# Designing a minibinder against an Acinetobacter surface-adhesin E family protein

A tyrosine on a loop marks this site on the target, a surface-adhesin E family protein from Acinetobacter. Beside it run strands bearing valine, isoleucine and threonine, with charged residues scattered around them. Our 63-residue helical binder meets this surface mainly through its third helix.

Target sequence: MSNVCLITFWYSLFIHVERRMNKLLFIALLLLGTNSLAATWEKVGENNASKYYFDSDSITPVNFKGKNIIKAWEKVVVKKPNGNTYKINDEVLSLTYFDCGSRLSGTKEIVTKRNGREIEDLSVSTNYPSLNDVVPESATEATFNSVCTTYQIKTGTRS

Starting binder: MKLEEYYDKLMYLELDEAERSIDEIEEYYLEKYDFSDEEYEEFEEEVKELRHLVYLGVMKNER

Co-folded model of the target and the binder:
């Protein structure tokens, strides 16, 4: 074989291997990015209406009308149908604002997943969600306490 | 549109009561106002948002 044929042969192999390695590296970077964005759902509880969770890795500070509070993703897995809005086994994710000091919470965004697919993504039209009193002995209270305690542990703060 | 004002009251209801209340609110506005096509679409999106917020709140407030 001539030197030109050997060089072309090696160049073709090198390009083929490098393209394959580049694809694998790209897939690995996507998996690492996906893993970095993967939710860590901690189960808080369950009642007849739903199972409820929060994402402990999503707890972050947010400004609410000049006040520093926190937000986190929650998940509700539906056990009772709700007309045409929520169906059994829907995963209803909410981006919730938590004012730990005042015991207030409110929903900024709702993402509904059905059969493993996102079917709805709704953000409240205002810049800030309405915050409401945490209902005693509810799934809301259990989640609120868990989120606020987890934040205190992670940051070493008292609220 | 002030549909968000209903959320704070409706989320404390039982599911069936909340559903009926939202249906009545929707019917009231559709009967009272002569919406343009654009206004109707915006209104129906606001009603959808209200349903999602209220029903999630009802589920989260159950024991």

All structures and binding outcomes here are computer predictions, not measurements. Each variant is built on and compared with the baseline, the best design so far. Mutations are always in the binder, and the residues they contact belong to the target.

## Arginine 51 to glutamate

This charge reversal is predicted to be harmless, with no gain to shift the baseline. Either side chain only grazes the target's Thr85, so the position probably contributes little.

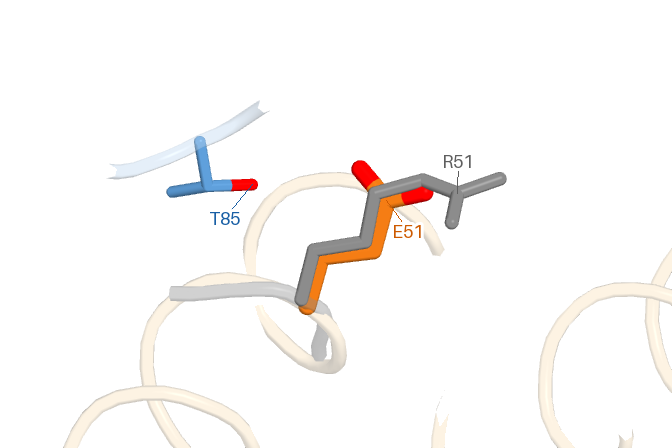
Arginine 51 to glutamate beside Thr85, with the old side chain gray, the new one orange and target residues blue. Here and below, any dashes link polar atoms that lie close in one sampled model; a bond that most other predictions lack is treated as absent in the text.

## Glutamate 49 to serine, arginine 51 to serine, asparagine 61 to tyrosine

The trio is predicted to be very harmful, and no reliable binding arrangement emerges. Binder positions 49 and 51 have little contact to lose, whereas Asn61 lies against the target's Val135 and hydrogen-bonds to Thr140. That makes it the likeliest culprit, though it is not tested alone.

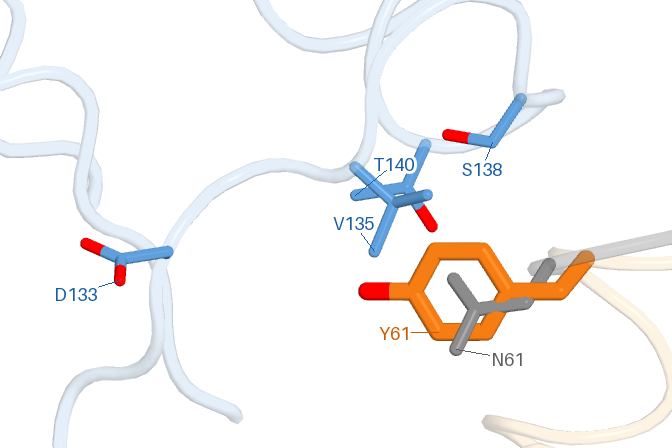
Asparagine 61 to tyrosine, with the target's Asp133, Val135, Ser138 and Thr140.

## Aspartate 8 to tryptophan, arginine 51 to glutamate, leucine 53 to valine

Here the prediction is plainly harmful. On the binder's first helix, Trp8 loses aspartate's hydrogen bond to the target's Asn132. On the third, Leu53 reaches Thr107, Ile110 and Val124, but the shorter valine reaches only Ile110. Since Glu51 is tolerated alone, these two losses are the better suspects.

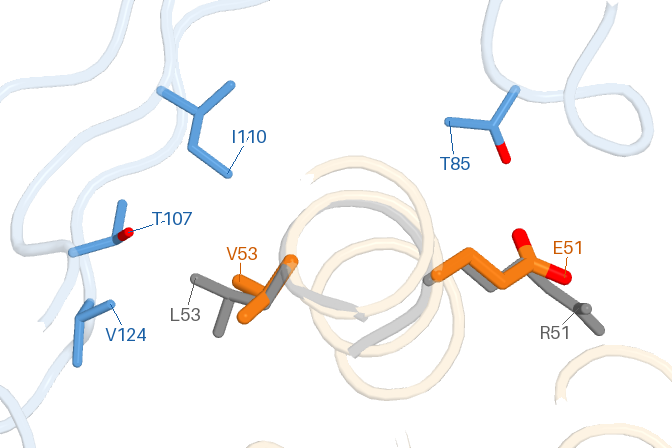
Leucine 53 to valine and arginine 51 to glutamate, with the target's Thr85, Thr107, Ile110 and Val124.

## Glutamate 4 to threonine, aspartate 8 to glutamate, lysine 60 to methionine

These mutations are predicted to be harmless, and the baseline stands. Hydrogen bonds to the target's Ser125 and Asn132 disappear, as does the salt bridge from Lys60 to Glu74. Met60 keeps the backbone bonds to Ala139 and Thr140 and settles against the target's Tyr52 and Val76, so nonpolar contact may compensate.

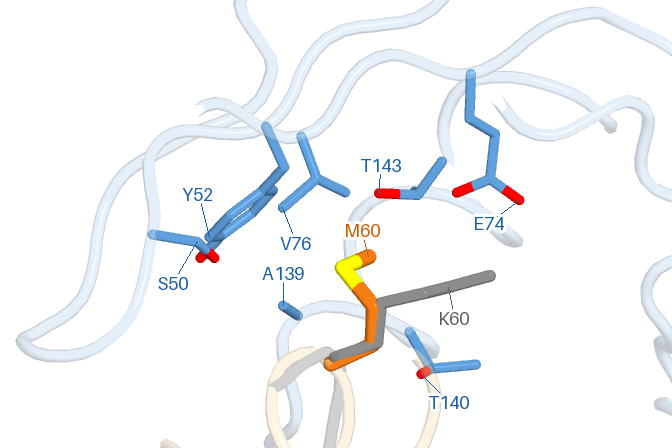
Lysine 60 to methionine, with the target's Tyr52, Glu74, Val76, Ala139 and Thr140.

## Histidine 52 to glutamine

Glutamine is predicted to be plainly helpful and enters the baseline. Like histidine, it touches the target's Glu120 and Leu122 and hydrogen-bonds through its backbone to Tyr86, the loop tyrosine. It gives up packing against Thr85 and Tyr86, so the contacts do not explain the gain.

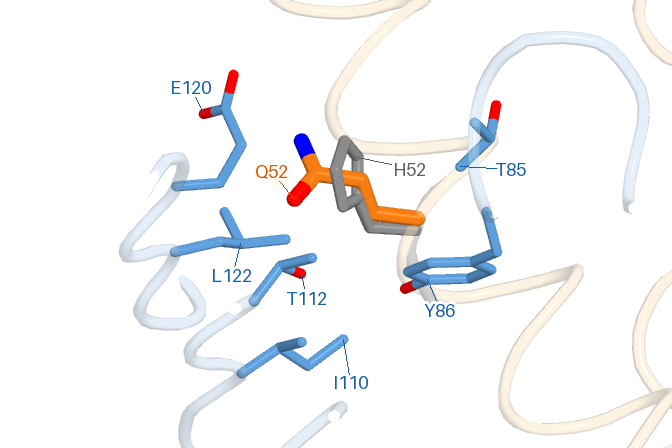
Histidine 52 to glutamine, with the target's Thr85, Tyr86, Glu120 and Leu122.

## Leucine 56 to tyrosine

The swap is predicted to be harmless but is not kept. Leu56 sits in a hydrophobic patch formed by the target's Val76, Tyr86, Val92 and Ile110. Tyrosine retains all four and adds Ser94, while neighboring binder residues trade some contacts for others. The patch apparently accommodates a ring without rewarding it.

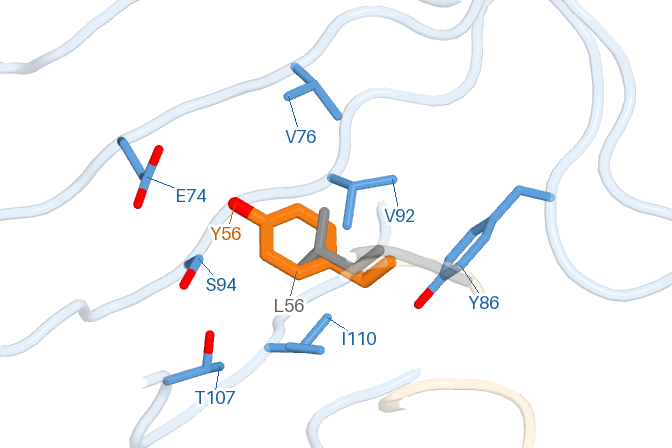
Leucine 56 to tyrosine, with the target's Val76, Tyr86, Val92, Ser94 and Ile110.

## Glutamate 4 to alanine, lysine 60 to glycine, glutamate 62 to isoleucine

This combination is predicted to be severely harmful. Ala4 loses the bond to the target's Ser125. Gly60 keeps its backbone bonds but has no side chain for Glu74 or the target's Tyr52, and glycine also tends to destabilize helices. In the binder's tail, Ile62 exchanges bonds to Asn47 and Lys80 for a backbone bond to Ala139. These losses may add up.

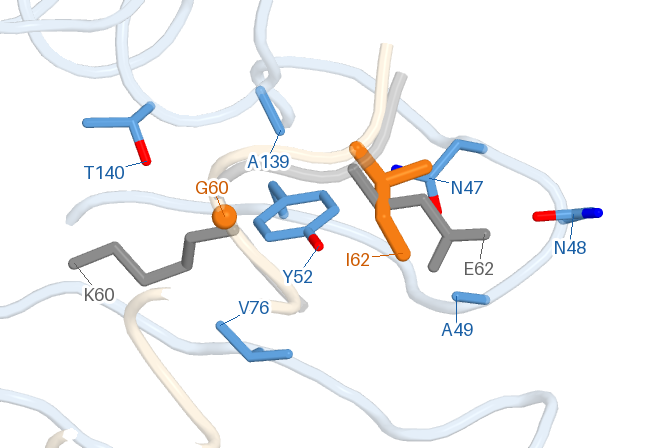
Lysine 60 to glycine and glutamate 62 to isoleucine, with the target's Asn47, Tyr52, Ala139 and Thr140.

## Aspartate 8 to lysine, glutamine 52 to histidine, tyrosine 55 to aspartate

A very harmful result is predicted, with no dependable placement of the binder. His52 undoes the earlier gain, and Lys8 replaces a partner of the target's Asn132. Asp55 puts a small, charged group where a ring rests against Asn82, Thr85 and Tyr86, plausibly the costliest change.

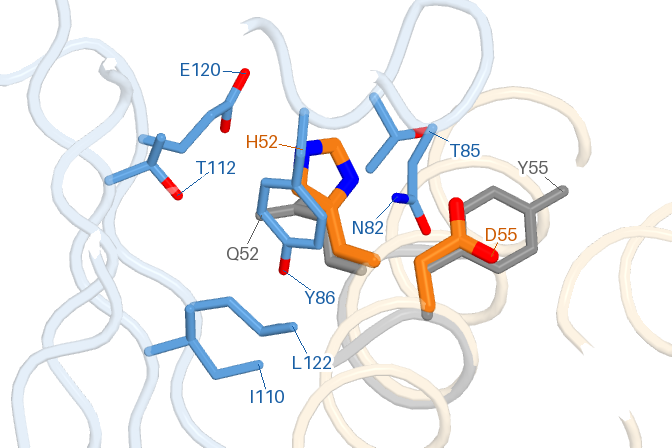
Glutamine 52 to histidine and tyrosine 55 to aspartate, laid onto the baseline's pose near the target's Asn82, Thr85 and Tyr86.

## Arginine 51 to histidine, leucine 53 to isoleucine, tyrosine 55 to asparagine

The set is predicted to be plainly harmful. His51 remains peripheral, and Asn55 keeps tyrosine's partners while adding a hydrogen bond to the target's Thr85. Ile53, however, only brushes Ile110 and Val124, losing Thr107 and Leu122. Like valine, isoleucine branches close to the backbone, a shape that may fit poorly here.

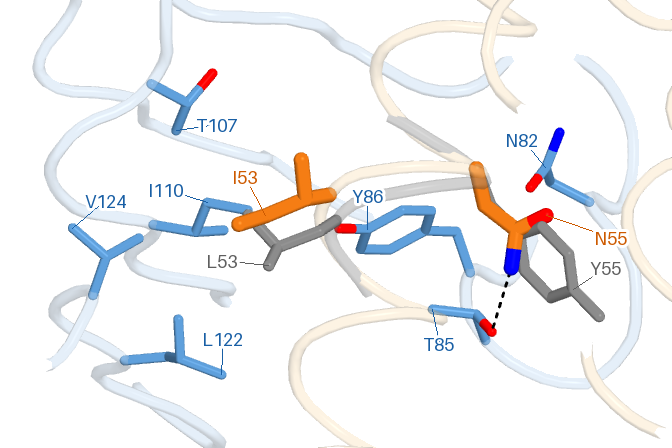
Tyrosine 55 to asparagine and leucine 53 to isoleucine, with the target's Thr85, Tyr86, Ile110 and Val124.

## Glutamine 52 to tyrosine, leucine 53 to phenylalanine, glycine 57 to glutamine

Together these are predicted to be plainly helpful, and all three join the baseline. The binder's new Tyr52 keeps glutamine's contacts and adds packing against the target's Thr85, Tyr86 and Thr112. Phe53 covers leucine's partners plus Ser123. Gln57 hydrogen-bonds to Thr140, where glycine has no lasting contact. Broader coverage and a steadier helix could both contribute, and no single mutation can claim the credit.

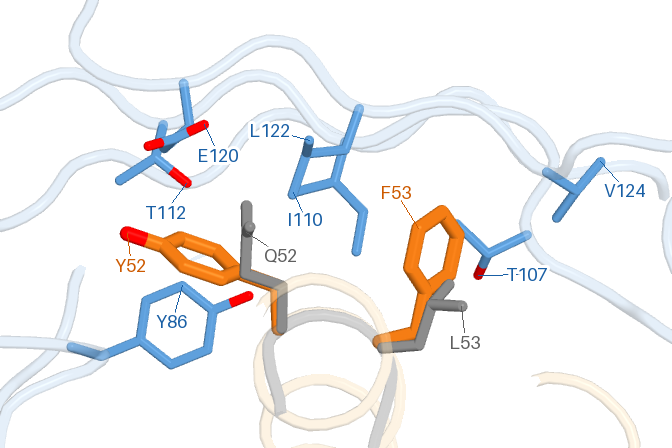
Glutamine 52 to tyrosine and leucine 53 to phenylalanine, with the target's Tyr86, Thr107, Ile110, Thr112, Leu122 and Val124.

## Methionine 59 to arginine

Arginine is predicted to be harmless, leaving the baseline unchanged. It stays against the target's Ala49 and bonds to the backbone of Pro81, but loses Tyr86 and Asn47. The binder's Glu62 also lets go of Asn47 and Lys80, suggesting that this edge can rearrange at little cost.

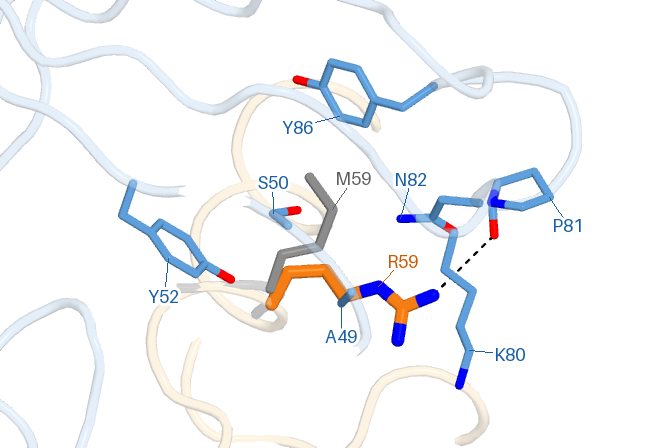
Methionine 59 to arginine, with the target's Ala49, Lys80, Pro81 and Tyr86.

## Glutamate 4 to aspartate, leucine 15 to isoleucine, glutamate 45 to arginine

Again the prediction is harmless, and nothing is carried forward. Asp4 loses the bonds to the target's Ser125, while Ile15 still touches Asn82. Arg45 removes a negative charge near Glu120 but makes no stable contact. These effects are either small or cancel out.

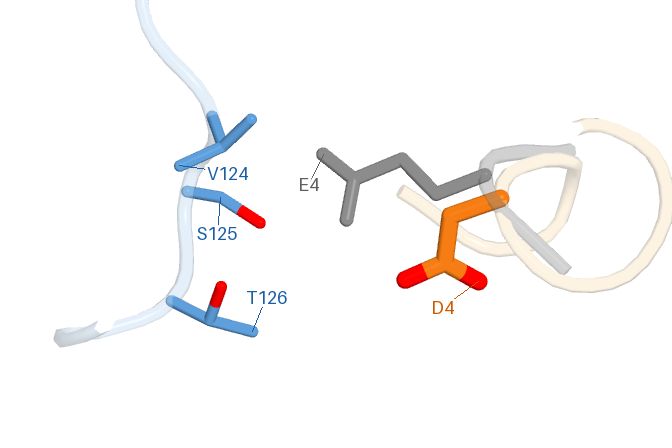
Glutamate 4 to aspartate, with the target's Val124, Ser125 and Thr126.

## Leucine 56 to glutamate

This single mutation is predicted to be very harmful. Glutamate hydrogen-bonds to the target's Ser94 and Thr107 but abandons Val76, Tyr86 and Val92, and its charge lies near Glu74. The new bonds probably cannot repay lost hydrophobic packing and charge repulsion.

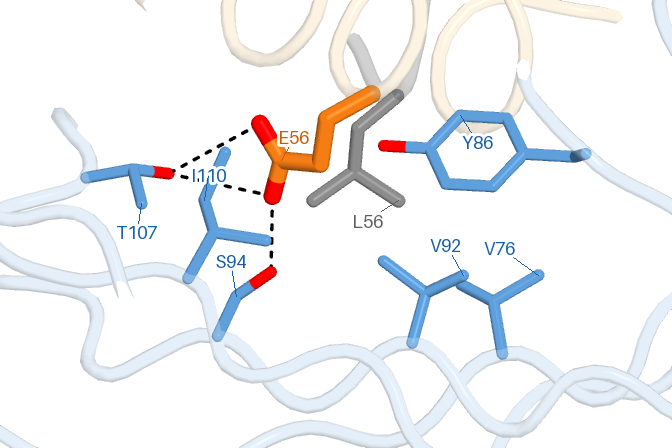
Leucine 56 to glutamate, with the target's Val76, Tyr86, Val92, Ser94, Thr107 and Ile110.

## Glutamate 4 to arginine, phenylalanine 53 to histidine, asparagine 61 to glutamine

Their joint effect is predicted to be severely harmful. Arg4 only skims the target's Ser125. The smaller, more polar ring of His53 keeps Thr107 and Ile110 but loses Leu122, Ser123 and Val124. Both Gln61 and the binder's Gln57 lack their bonds to Thr140. Position 4 tolerates other changes, so suspicion falls on 53 and 61.

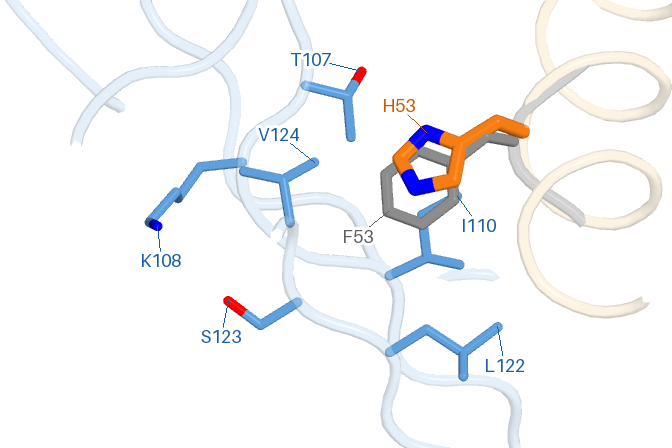
Phenylalanine 53 to histidine, with the target's Thr107, Ile110, Leu122, Ser123 and Val124.

## Glutamate 4 to methionine, tyrosine 12 to glutamine, glutamate 49 to lysine

These three are predicted to be plainly helpful and form the new baseline. Met4 gives up the target's Ser125, and Gln12 gives up Asp133 and Val135. Lys49 trades contact with Leu122 for a hydrogen bond to the backbone of Ser123, while the binder's Phe53 gains Lys108. Less negative charge near the target's Glu120 may help, but the contacts give no clear explanation.

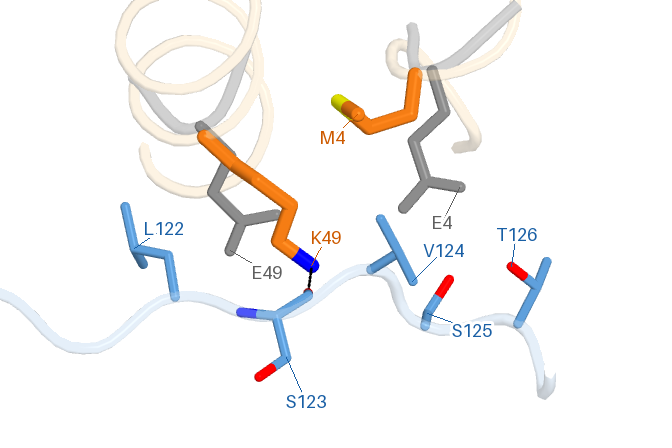
Glutamate 49 to lysine and glutamate 4 to methionine, with the target's Leu122, Ser123, Val124 and Ser125.

## Lysine 48 to arginine, tyrosine 55 to tryptophan, lysine 60 to alanine

The variant is predicted to be plainly harmful. Arg48 preserves the salt bridge to the target's Glu120 but no longer packs there, and Trp55 trades Thr85 for Val78. Ala60 retains its backbone bonds yet loses Val76 and Glu74. Given the methionine and glycine variants, side-chain length at 60 may matter.

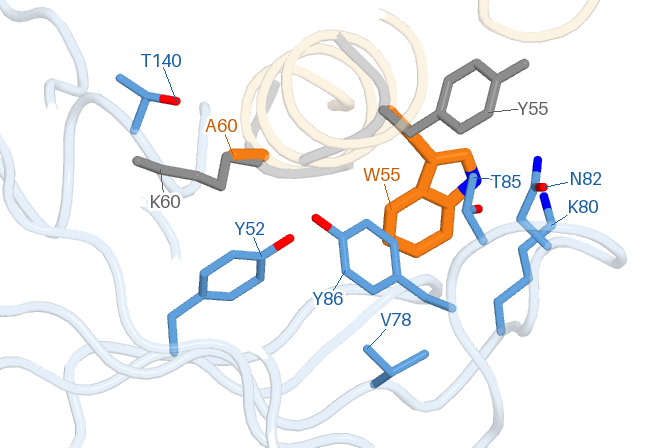
Lysine 60 to alanine and tyrosine 55 to tryptophan, with the target's Tyr52, Val78, Thr85, Tyr86 and Thr140.

## Phenylalanine 53 to glutamate, asparagine 61 to leucine, glutamate 62 to lysine

The predicted effect is very harmful, and the binder finds no convincing position. Glu53 brings charge to a largely nonpolar surface, Leu61 cannot form asparagine's side-chain hydrogen bonds, and Lys62 replaces the acidic partner of the target's Lys80 with a like charge. Any of these could contribute.

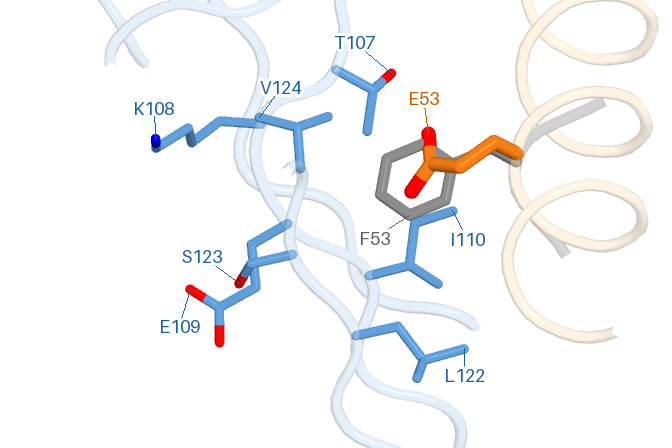
Phenylalanine 53 to glutamate, laid onto the baseline's pose near the target's Thr107, Ile110, Leu122 and Val124.

## Arginine 63 to phenylalanine

This mutation is predicted to be harmless and is not adopted. The binder's terminal arginine just brushes the target's Val135, Pro136 and Glu137, while phenylalanine rests against Asn47 and Glu137. Packing at a potentially mobile chain end may be worth little.

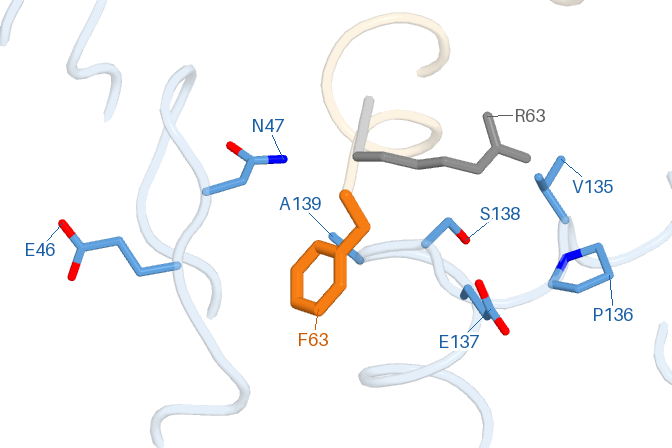
Arginine 63 to phenylalanine, with the target's Asn47, Val135, Pro136 and Glu137.

## The resulting design and the target's preferences

The best design carries Met4, Gln12, Lys49, Tyr52, Phe53 and Gln57. It is predicted to bind far better than the starting design, with a confidently modelled interface.

Final binder: MKLMEYYDKLMQLELDEAERSIDEIEEYYLEKYDFSDEEYEEFEEEVKKLRYFVYLQVMKNER

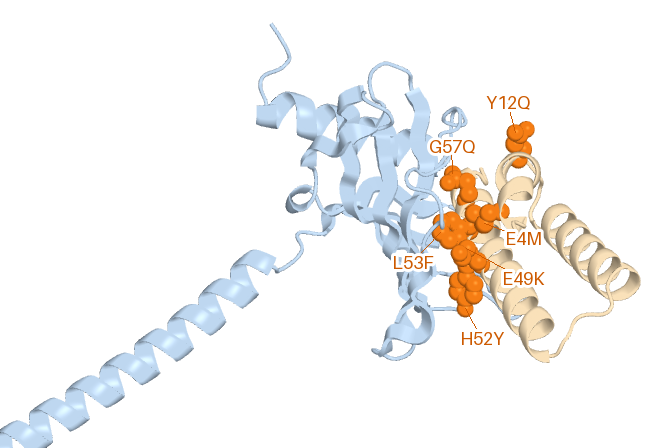
The final complex, with the target pale blue, the binder pale orange and side chains that differ from the start as orange spheres.

The predictions favor an interface carried by the third helix. The clearest requirement is at binder position 56, where leucine or tyrosine suits the hydrophobic patch beside the target's Tyr86 and glutamate does not. At 52, glutamine is preferred to histidine, and tyrosine features in the best design.

The remaining preferences rest on combined mutations and are less certain. Position 53 appears to want phenylalanine or leucine across the target's Ile110 and Val124, and 55 a tyrosine against the Tyr86 loop. Position 60 suits a long side chain, lysine or methionine. Gln57 and Asn61 supply hydrogen bonds to the target's Thr140, and every variant replacing Asn61 fares badly. Binder positions 4, 51, 59 and 63 allow more freedom.

Above all, the predictions argue against acidic side chains in the nonpolar center, valine or isoleucine at 53, and very short side chains at 60.